# Substitutions in a nanobody against a DUF6916 family protein

Target, a DUF6916 family protein from Gammaproteobacteria: MAELPTHAAFESQLNNTFEVQYDPEKPPEILTLKHISEISSIGGGFAGYGMTFVAPLAEGYLMQKQWPMKNDTLGEFSLFLVPGGPKEDSFEYNATLTFKQS

Starting nanobody, numbered sequentially rather than by an antibody scheme: QVQLQESGGGLVQAGGSLRLSCAASEHISGAYFVGWFRQAPGKEREFVAAINVNGGITYYADSVKGRFTISRDNAKRTQYLQMSSLKPEDTAVYYCAADALPPGDDSGIMKFYWGQGTQVTVSS

Backbone model:
């Protein structure tokens, strides 16, 4: 499969939707990218950034796991999502990406 | 099967306080959030407050921030909702909630399990 999208690629999809297909016989979970941080150096030649995805608050949520995801522009990839908790009418998920700077 | 038992509801004057409690009958394997939802007549169930079981991080609906406080005693498997400065619009059935993976389910979708509910009525 293709490598993970770049920071710029994710940034281009701010406020757009991402699908998580957990059961091929059910509709996918729909996440919206609501926040992406700037890239920050974290030492040792590594950098990272964070993203926040939201879904409508429902009777369930995605557990902490590496999830297969799809976006109409960026294609298919996997992200490790950490449930960040319920908010007013939504549920947040956080992803943190780290990579070696060249 | 997890069973949740609420207590502490009742009738209170506006501006008053109540403390709700909820105990789980057994350890909930894989639980991540426990909390409280409420449902007023003719409305959908809405989120009130939650607490992360492992880290103690709390979450509140905007309508209750600053007035309600959630806490948890992990040894007793009990969460508490301290409600202060109550308003008539807080009138609802309050449901204790805990999440878990359903038995035999390996999809990775956590589900909230609900108690029977306790009535809170705030008179003006």
């Amino acid at each position: 499969m293709a490598e993970l999208p770049t920071h710029a690629a994710f940034e281009s999809q701010l406020n757009n939707t991402f699908e998580v297909q957990y059961d091929p016989e059910k509709p996918p979970e729909i996440l919206t990218l609501k926040h992406i941080s700037e890239i920050s150096s974290i030492g040792g030649g590594f950098a990272g950034y964070g993203m926040t995805f939201v879904a409508p608050l429902a009777e369930g949520y995605l557990m902490q796991k590496q999830w297969p995801m799809k976006n109409d522009t960026l294609g298919e990839f996997s992200l490790f999502l950490v449930p960040g908790g319920p908010k007013e009418d939504s549920f947040e998920y956080n992803a943190t990406l780290t990579f070696k700077q060249s | 099967q997890v069973q949740l038992q609420e207590s502490g509801g009742g009738l209170v004057q506006a501006g008053g306080s109540l403390r709700l409690s909820c105990a789980a009958s057994e350890h909930i394997s894989g639980a991540y959030f426990v909390g409280w939802f409420r449902q007023a007549p003719g409305k959908e169930r809405e989120f009130v407050a939650a607490i992360n079981v492992n880290g103690g991080i709390t979450y509140y609906a905007d309508s209750v921030k600053g007035r309600f406080t959630i806490s948890r005693d992990n040894a007793k498997r009990t969460q508490y909702l301290q409600m202060s400065s109550l308003k008539p619009e807080d009138t609802a059935v309050y449901y204790c909630a805990a999440d878990a993976l359903p038995p035999g389910d390996d999809s990775g979708i956590m589900k909230f399990y609900w108690g029977q509910g306790t009535q809170v009525t705030v008179s003006s």

All structures and binding effects here come from computation, not measurement.

## CDR3 and the target's Glu59–Met63 stretch

Step 1, L101F/S107T/F112L in CDR3, is predicted to impair binding severely. In the starting design, Phe112 makes a backbone hydrogen bond with target Glu59 and rests against Glu59 and Tyr61. Leu101 contacts target Met63, while Ser107 only grazes target Lys65 and Trp67. The variant cannot be placed reliably, so the starting design remains the current lead.

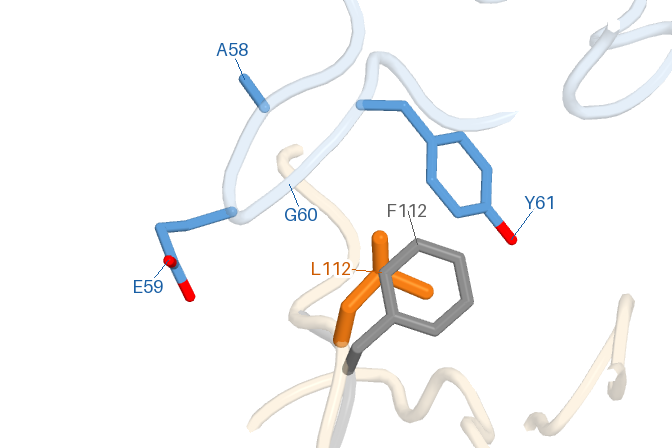
F112L beside target Glu59, Gly60 and Tyr61, with the old side chain gray, the new one orange and target residues blue. Dashes in these pictures mark polar contacts in a single prediction; the discussion ignores those that don't recur across predictions.

Step 2, L101Y/F112L, is also computed to be strongly unfavorable and is dropped. Its binding geometry is again uncertain. As in step 1, an aromatic ring is added near target Met63 and another removed near Tyr61, and either change could be responsible.

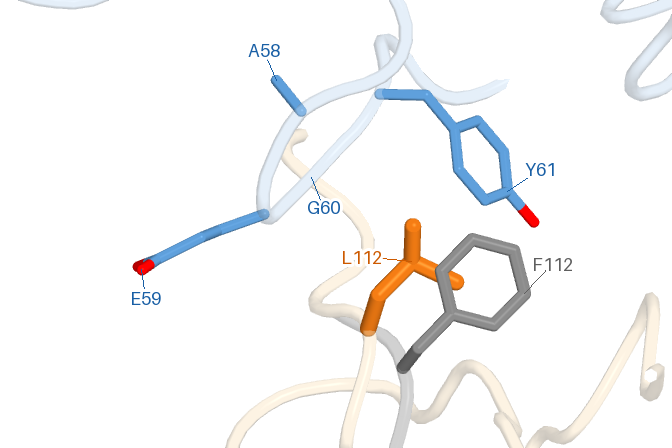
F112L with target Ala58 through Tyr61.

Step 3, D99L/K111F, leaves predicted binding essentially unchanged and is not adopted. Leu99 gives up the aspartate's hydrogen bond to target Tyr61 and touches target Phe91 instead. Phe111 lies against target Glu59 and Gly60, which the lysine only brushed. With other contacts shifting too, gains and losses may cancel.

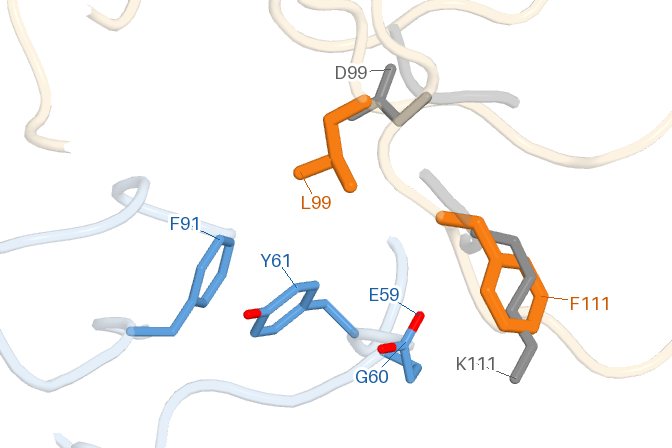
D99L/K111F with target Glu59, Gly60, Tyr61 and Phe91.

## CDR1, CDR2 and the neighboring CDR3 contacts

In step 4, Y32F/F33M in CDR1, the modelled interaction gets weaker, and the pair is discarded. The binder's Tyr32 normally touches target Pro83, and its Phe33 spans target Tyr61, Pro83, Gly85, Pro86 and Phe91. No dependable structure emerges to show what removing the hydroxyl or introducing the flexible methionine does.

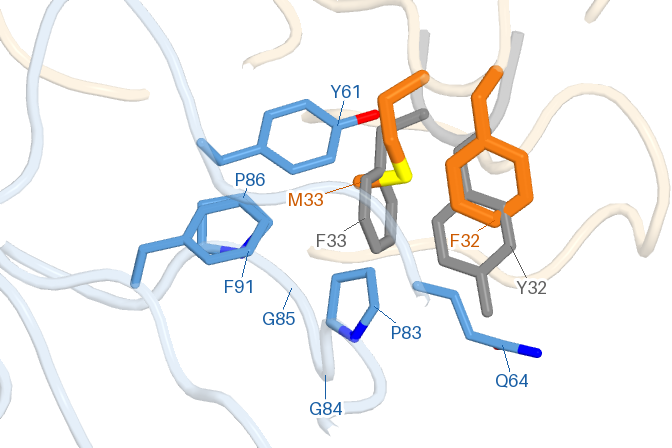
Y32F/F33M with target Tyr61, Pro83 through Pro86, and Phe91.

Step 5, V53T/F112L, is predicted to impair binding and is set aside. The variant's placement is unresolved. Val53 in CDR2 has no persistent target contact to lose, so suspicion falls on the loss of the Phe112 ring.

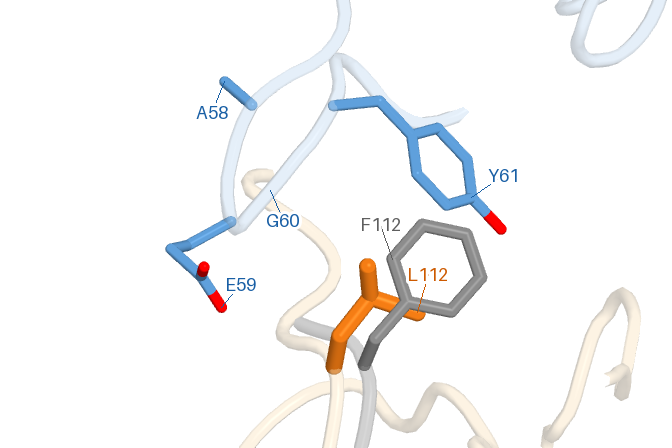
F112L next to target Glu59, Gly60 and Tyr61.

With step 6, I57G/L101Y, the modelled interface deteriorates, and the current lead stands. No trustworthy arrangement is found. Ile57 has no regular contact with the target, though glycine could loosen CDR2. Alternatively, tyrosine may be too bulky for the leucine's place beside target Met63.

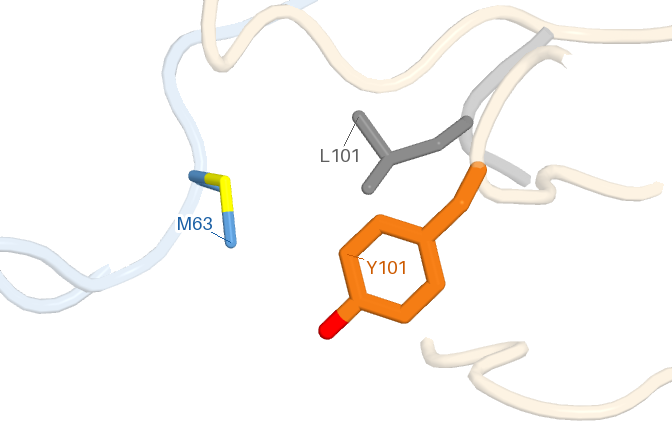
L101Y beside target Met63.

Step 7, Y32Q/M110V, is computed to be favorable and becomes the current lead. Val110 keeps the methionine's backbone hydrogen bond to target Tyr61 and its contacts with Tyr61 and Met63. Because β-branched residues favor extended backbones, valine may steady this strand-like pairing. Gln32 only skims target Pro83 and Tyr61, while framework Phe47 gains contact with target Glu88. The two substitutions' contributions cannot be separated.

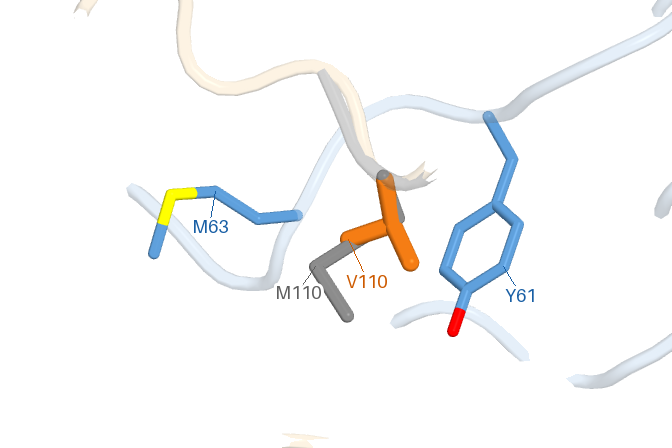
M110V with target Tyr61 and Met63.

Step 8, F33Y/D99K, makes the modelled interaction much weaker and is rejected. The binder's Phe33 and Asp99 both contact target Tyr61, the aspartate through a hydrogen bond. An added hydroxyl and a long, positively charged side chain could crowd that spot, but the predicted complex is too uncertain to tell.

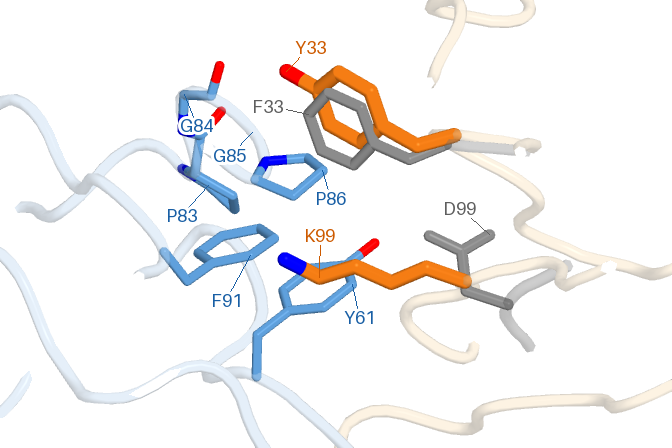
F33Y/D99K near target Tyr61, Pro86 and Phe91, with the variant laid onto the earlier design's pose.

## Around target Met63 and Pro86

Step 9, A31I/G108Y/I109Y, is predicted to improve binding, and all three substitutions are carried forward. Tyr108 retains the glycine's backbone hydrogen bond to target Met63 and adds a ring against Met63, Lys65 and Trp67. Tyr109 keeps the isoleucine's contacts with target Tyr22 and Gly60, trades Leu62 for Tyr61, and hydrogen-bonds to the Gly60 backbone. Ile31 in CDR1 reaches the target only lightly, so the tyrosines are the likelier source of the gain.

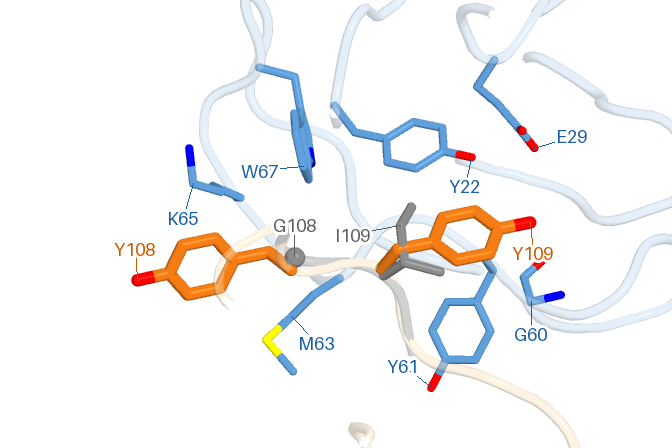
G108Y/I109Y with target Tyr22, Gly60, Tyr61, Met63, Lys65 and Trp67.

In step 10, I31W/L101F/V110F, the modelled interface deteriorates sharply, so the current lead is kept. All three positions lie near target Met63, and each receives a larger, aromatic side chain. Overcrowding is plausible, although there is no reliable structure to confirm it.

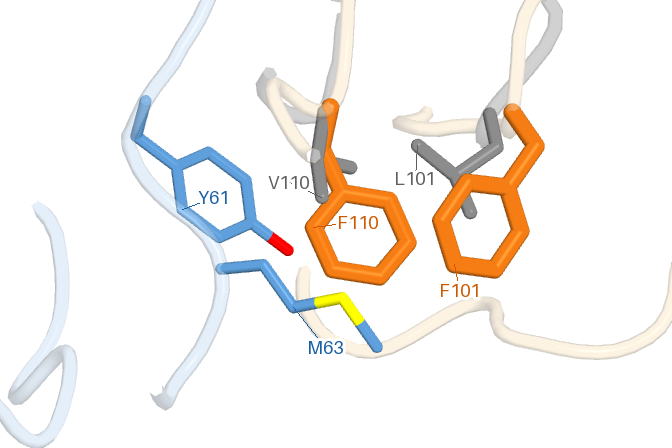
L101F/V110F with target Tyr61 and Met63.

Step 11, A50Y/L101P, is computed to be unfavorable and is not kept. In CDR2, Tyr50 preserves the alanine's contact with target Pro86, adds Gly85 and hydrogen-bonds to the Gly84 backbone. However, Pro101 nearly loses the leucine's contact with target Met63, and the binder's Ser107 leaves target Tyr22. These losses may outweigh the new hydrogen bond.

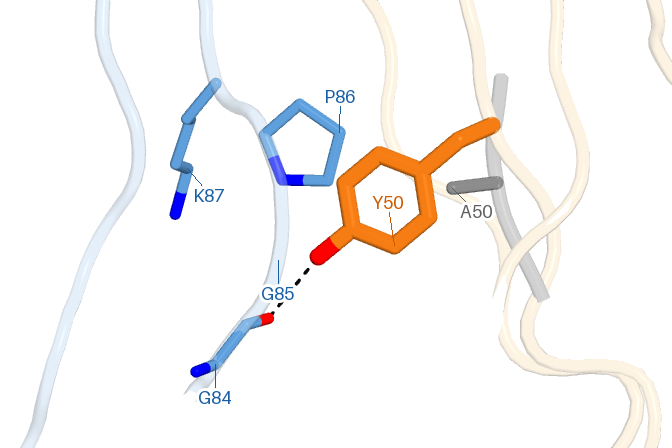
A50Y with target Gly84 through Lys87.

With step 12, S29P/F33N in CDR1, the modelled interaction gets stronger, and this variant becomes the current lead. Pro29, like the serine, makes no lasting target contact. Asn33 gives up the phenylalanine's broad contacts and only grazes target Tyr61, and the binder's Ala50 leaves target Pro86.

The gains appear elsewhere. Framework Glu44 meets target Asp89, Phe47 exchanges its packing against target Glu88 for a backbone hydrogen bond, and Tyr109 hydrogen-bonds to target Glu29. The nanobody seems to settle differently, perhaps because of the smaller residue at 33, although the proline could also contribute.

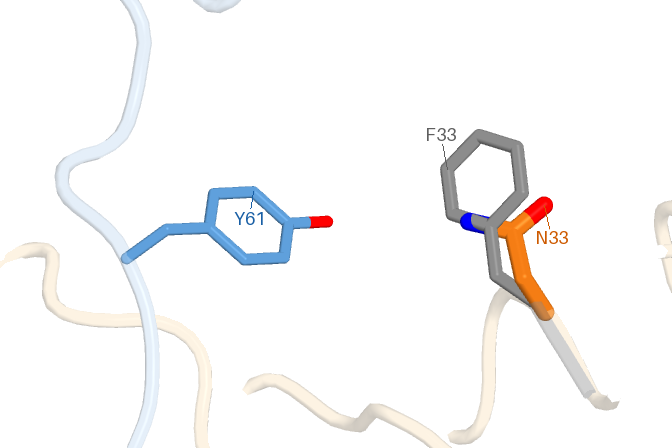
F33N near target Tyr61, with the old binder laid onto the new pose.

## The CDR3 aromatics and CDR2 position 50

Step 13, Y108F/Y109R, is predicted to impair binding greatly and is dropped. Phe108 preserves the tyrosine's contacts. Arg109 turns the hydrogen bond with target Glu29 into a salt bridge, but loses contact with target Glu59 and the hydrogen bond to the Gly60 backbone. This points toward position 109, where charge pairing may be a poor substitute for a ring with a well-placed hydroxyl.

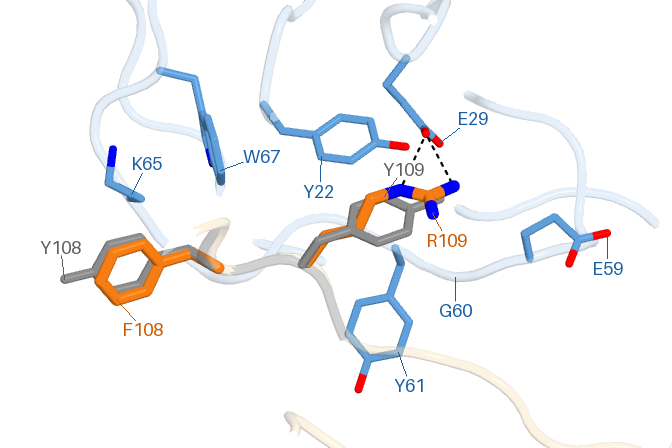
Y108F/Y109R with target Tyr22, Glu29, Gly60, Lys65 and Trp67.

Step 14, D99S/Y108L/F112L, is computed to be highly unfavorable and is discarded. It shortens the hydrogen-bond partner of target Tyr61 and removes the rings facing target Trp67 and Phe91. With no credible binding geometry, the damage cannot be apportioned.

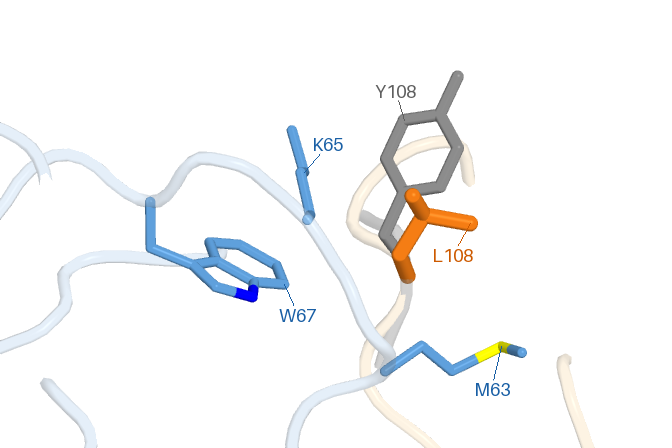
Y108L with target Met63, Lys65 and Trp67.

In step 15, A50Y/L101P is applied to the current lead from step 12, and the modelled interaction stays about the same, so the pair is not adopted. Tyr50 restores contact with target Pro86 and Pro101 stays against target Met63, but Tyr109 loses its hydrogen bond to target Glu29. The contrast with step 11 shows that the same substitutions can fare differently in a changed background.

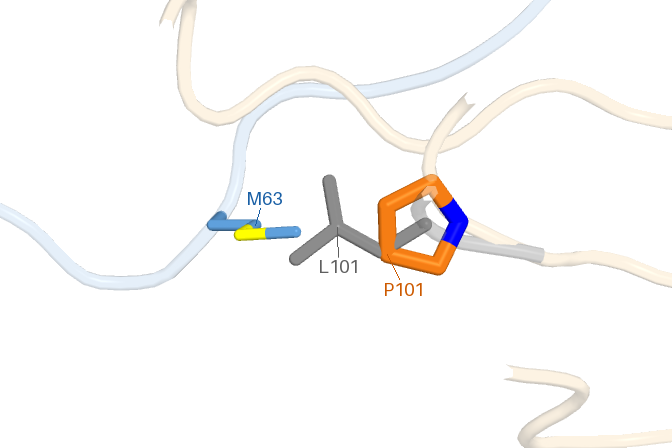
L101P beside target Met63.

Step 16, Y109V/F112L, makes the modelled interaction far weaker and is rejected. The variant's position on the target is uncertain. Valine cannot supply the side-chain hydrogen bonds that Tyr109 makes to target Glu29 and Gly60, and the ring at 112 disappears too.

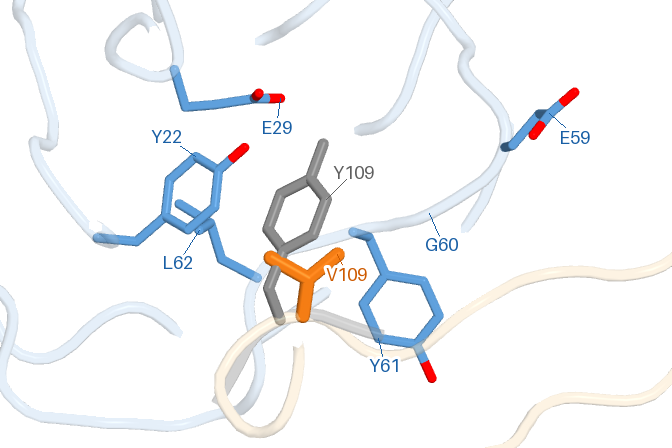
Y109V with target Tyr22, Glu29 and Glu59 through Leu62.

With step 17, A50Y/G55T in CDR2, the modelled interface improves, and the variant becomes the current lead. Tyr50 reaches target Pro86, which the alanine no longer does, and aromatic rings often stack well against proline. Thr55 makes no consistent target contact. Unlike in step 15, Leu101 is retained and the hydrogen bond to target Glu29 survives. The tyrosine may account for the gain, but an indirect effect of the threonine is possible.

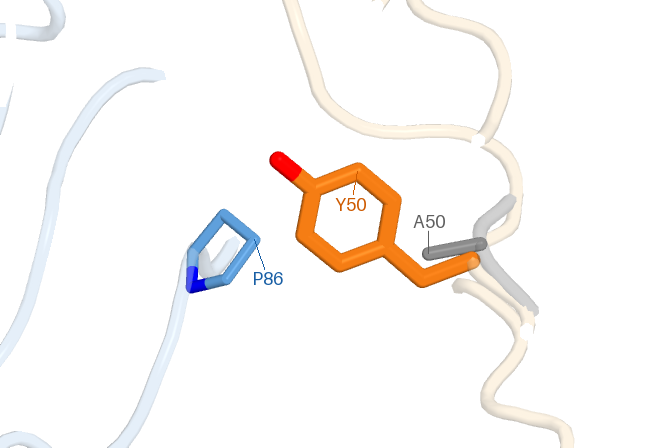
A50Y beside target Pro86.

Step 18, Y109I/F112L, is predicted to impair binding heavily and is set aside. No convincing complex results. Returning to isoleucine at 109 removes the hydroxyl serving target Glu29 and Gly60, though the accompanying loss of Phe112 again clouds the cause.

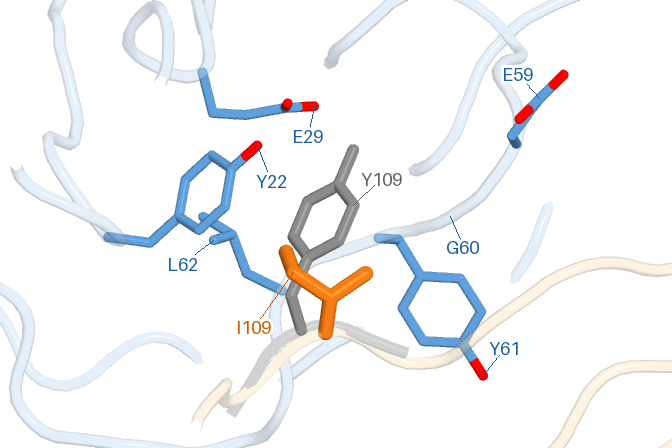
Y109I with target Tyr22, Glu29 and Glu59 through Leu62.

In step 19, Y108G/F112L, the modelled interface deteriorates drastically, and the current lead is retained. Both backbone hydrogen bonds, to target Met63 and Glu59, persist. However, Gly108 loses the packing against target Met63, Lys65 and Trp67, and Leu112 touches target Gly60 but no longer Glu59, Tyr61 or Phe91. Tyr109 also loses target Glu29 and Leu62. Backbone pairing alone appears insufficient.

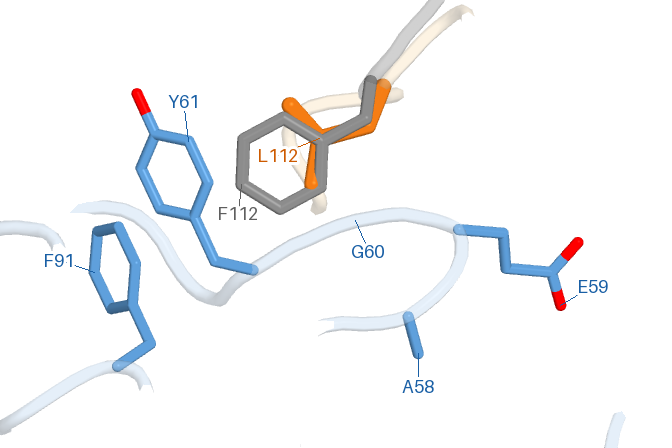
F112L with target Glu59, Gly60, Tyr61 and Phe91.

## What the target favors

The best design, from step 17, carries S29P/A31I/Y32Q/F33N/A50Y/G55T/G108Y/I109Y/M110V. It has a confidently modelled interface and is predicted to bind far better than the starting nanobody.

Its sequence: QVQLQESGGGLVQAGGSLRLSCAASEHIPGIQNVGWFRQAPGKEREFVAYINVNTGITYYADSVKGRFTISRDNAKRTQYLQMSSLKPEDTAVYYCAADALPPGDDSYYVKFYWGQGTQVTVSS

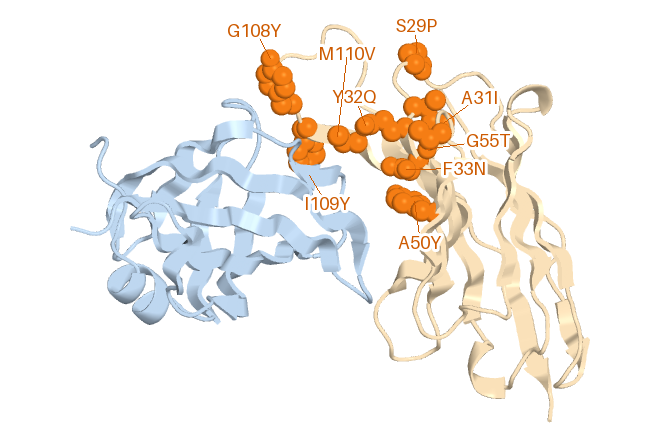
The whole final complex, with the target pale blue, the binder pale orange and side chains that differ from the start as orange spheres.

The predictions favor a CDR3 that runs alongside the target, with binder positions 108, 110 and 112 making backbone hydrogen bonds to target Met63, Tyr61 and Glu59, respectively. They favor an aromatic ring at 108 against target Lys65 and Trp67, and tyrosine at 109 to contact target Tyr22 and hydrogen-bond with Glu29 and Gly60. Compact valine suits 110, and phenylalanine at 112 reaches target Tyr61 and Phe91. The binder's Leu101 and Asp99 further engage target Met63 and Tyr61.

At a second patch, the predictions favor rings around target Pro86, supplied by the binder's Phe37, Phe47 and Tyr50, with Phe47 also making a backbone hydrogen bond to target Glu88. Polar residues can replace the CDR1 aromatics at 32 and 33.

The substitutions to avoid are leucine at 112, aromatics at 101, and replacements of Tyr109 or of the ring at 108. Every variant with one of these is predicted to bind more weakly, though each also carries other changes.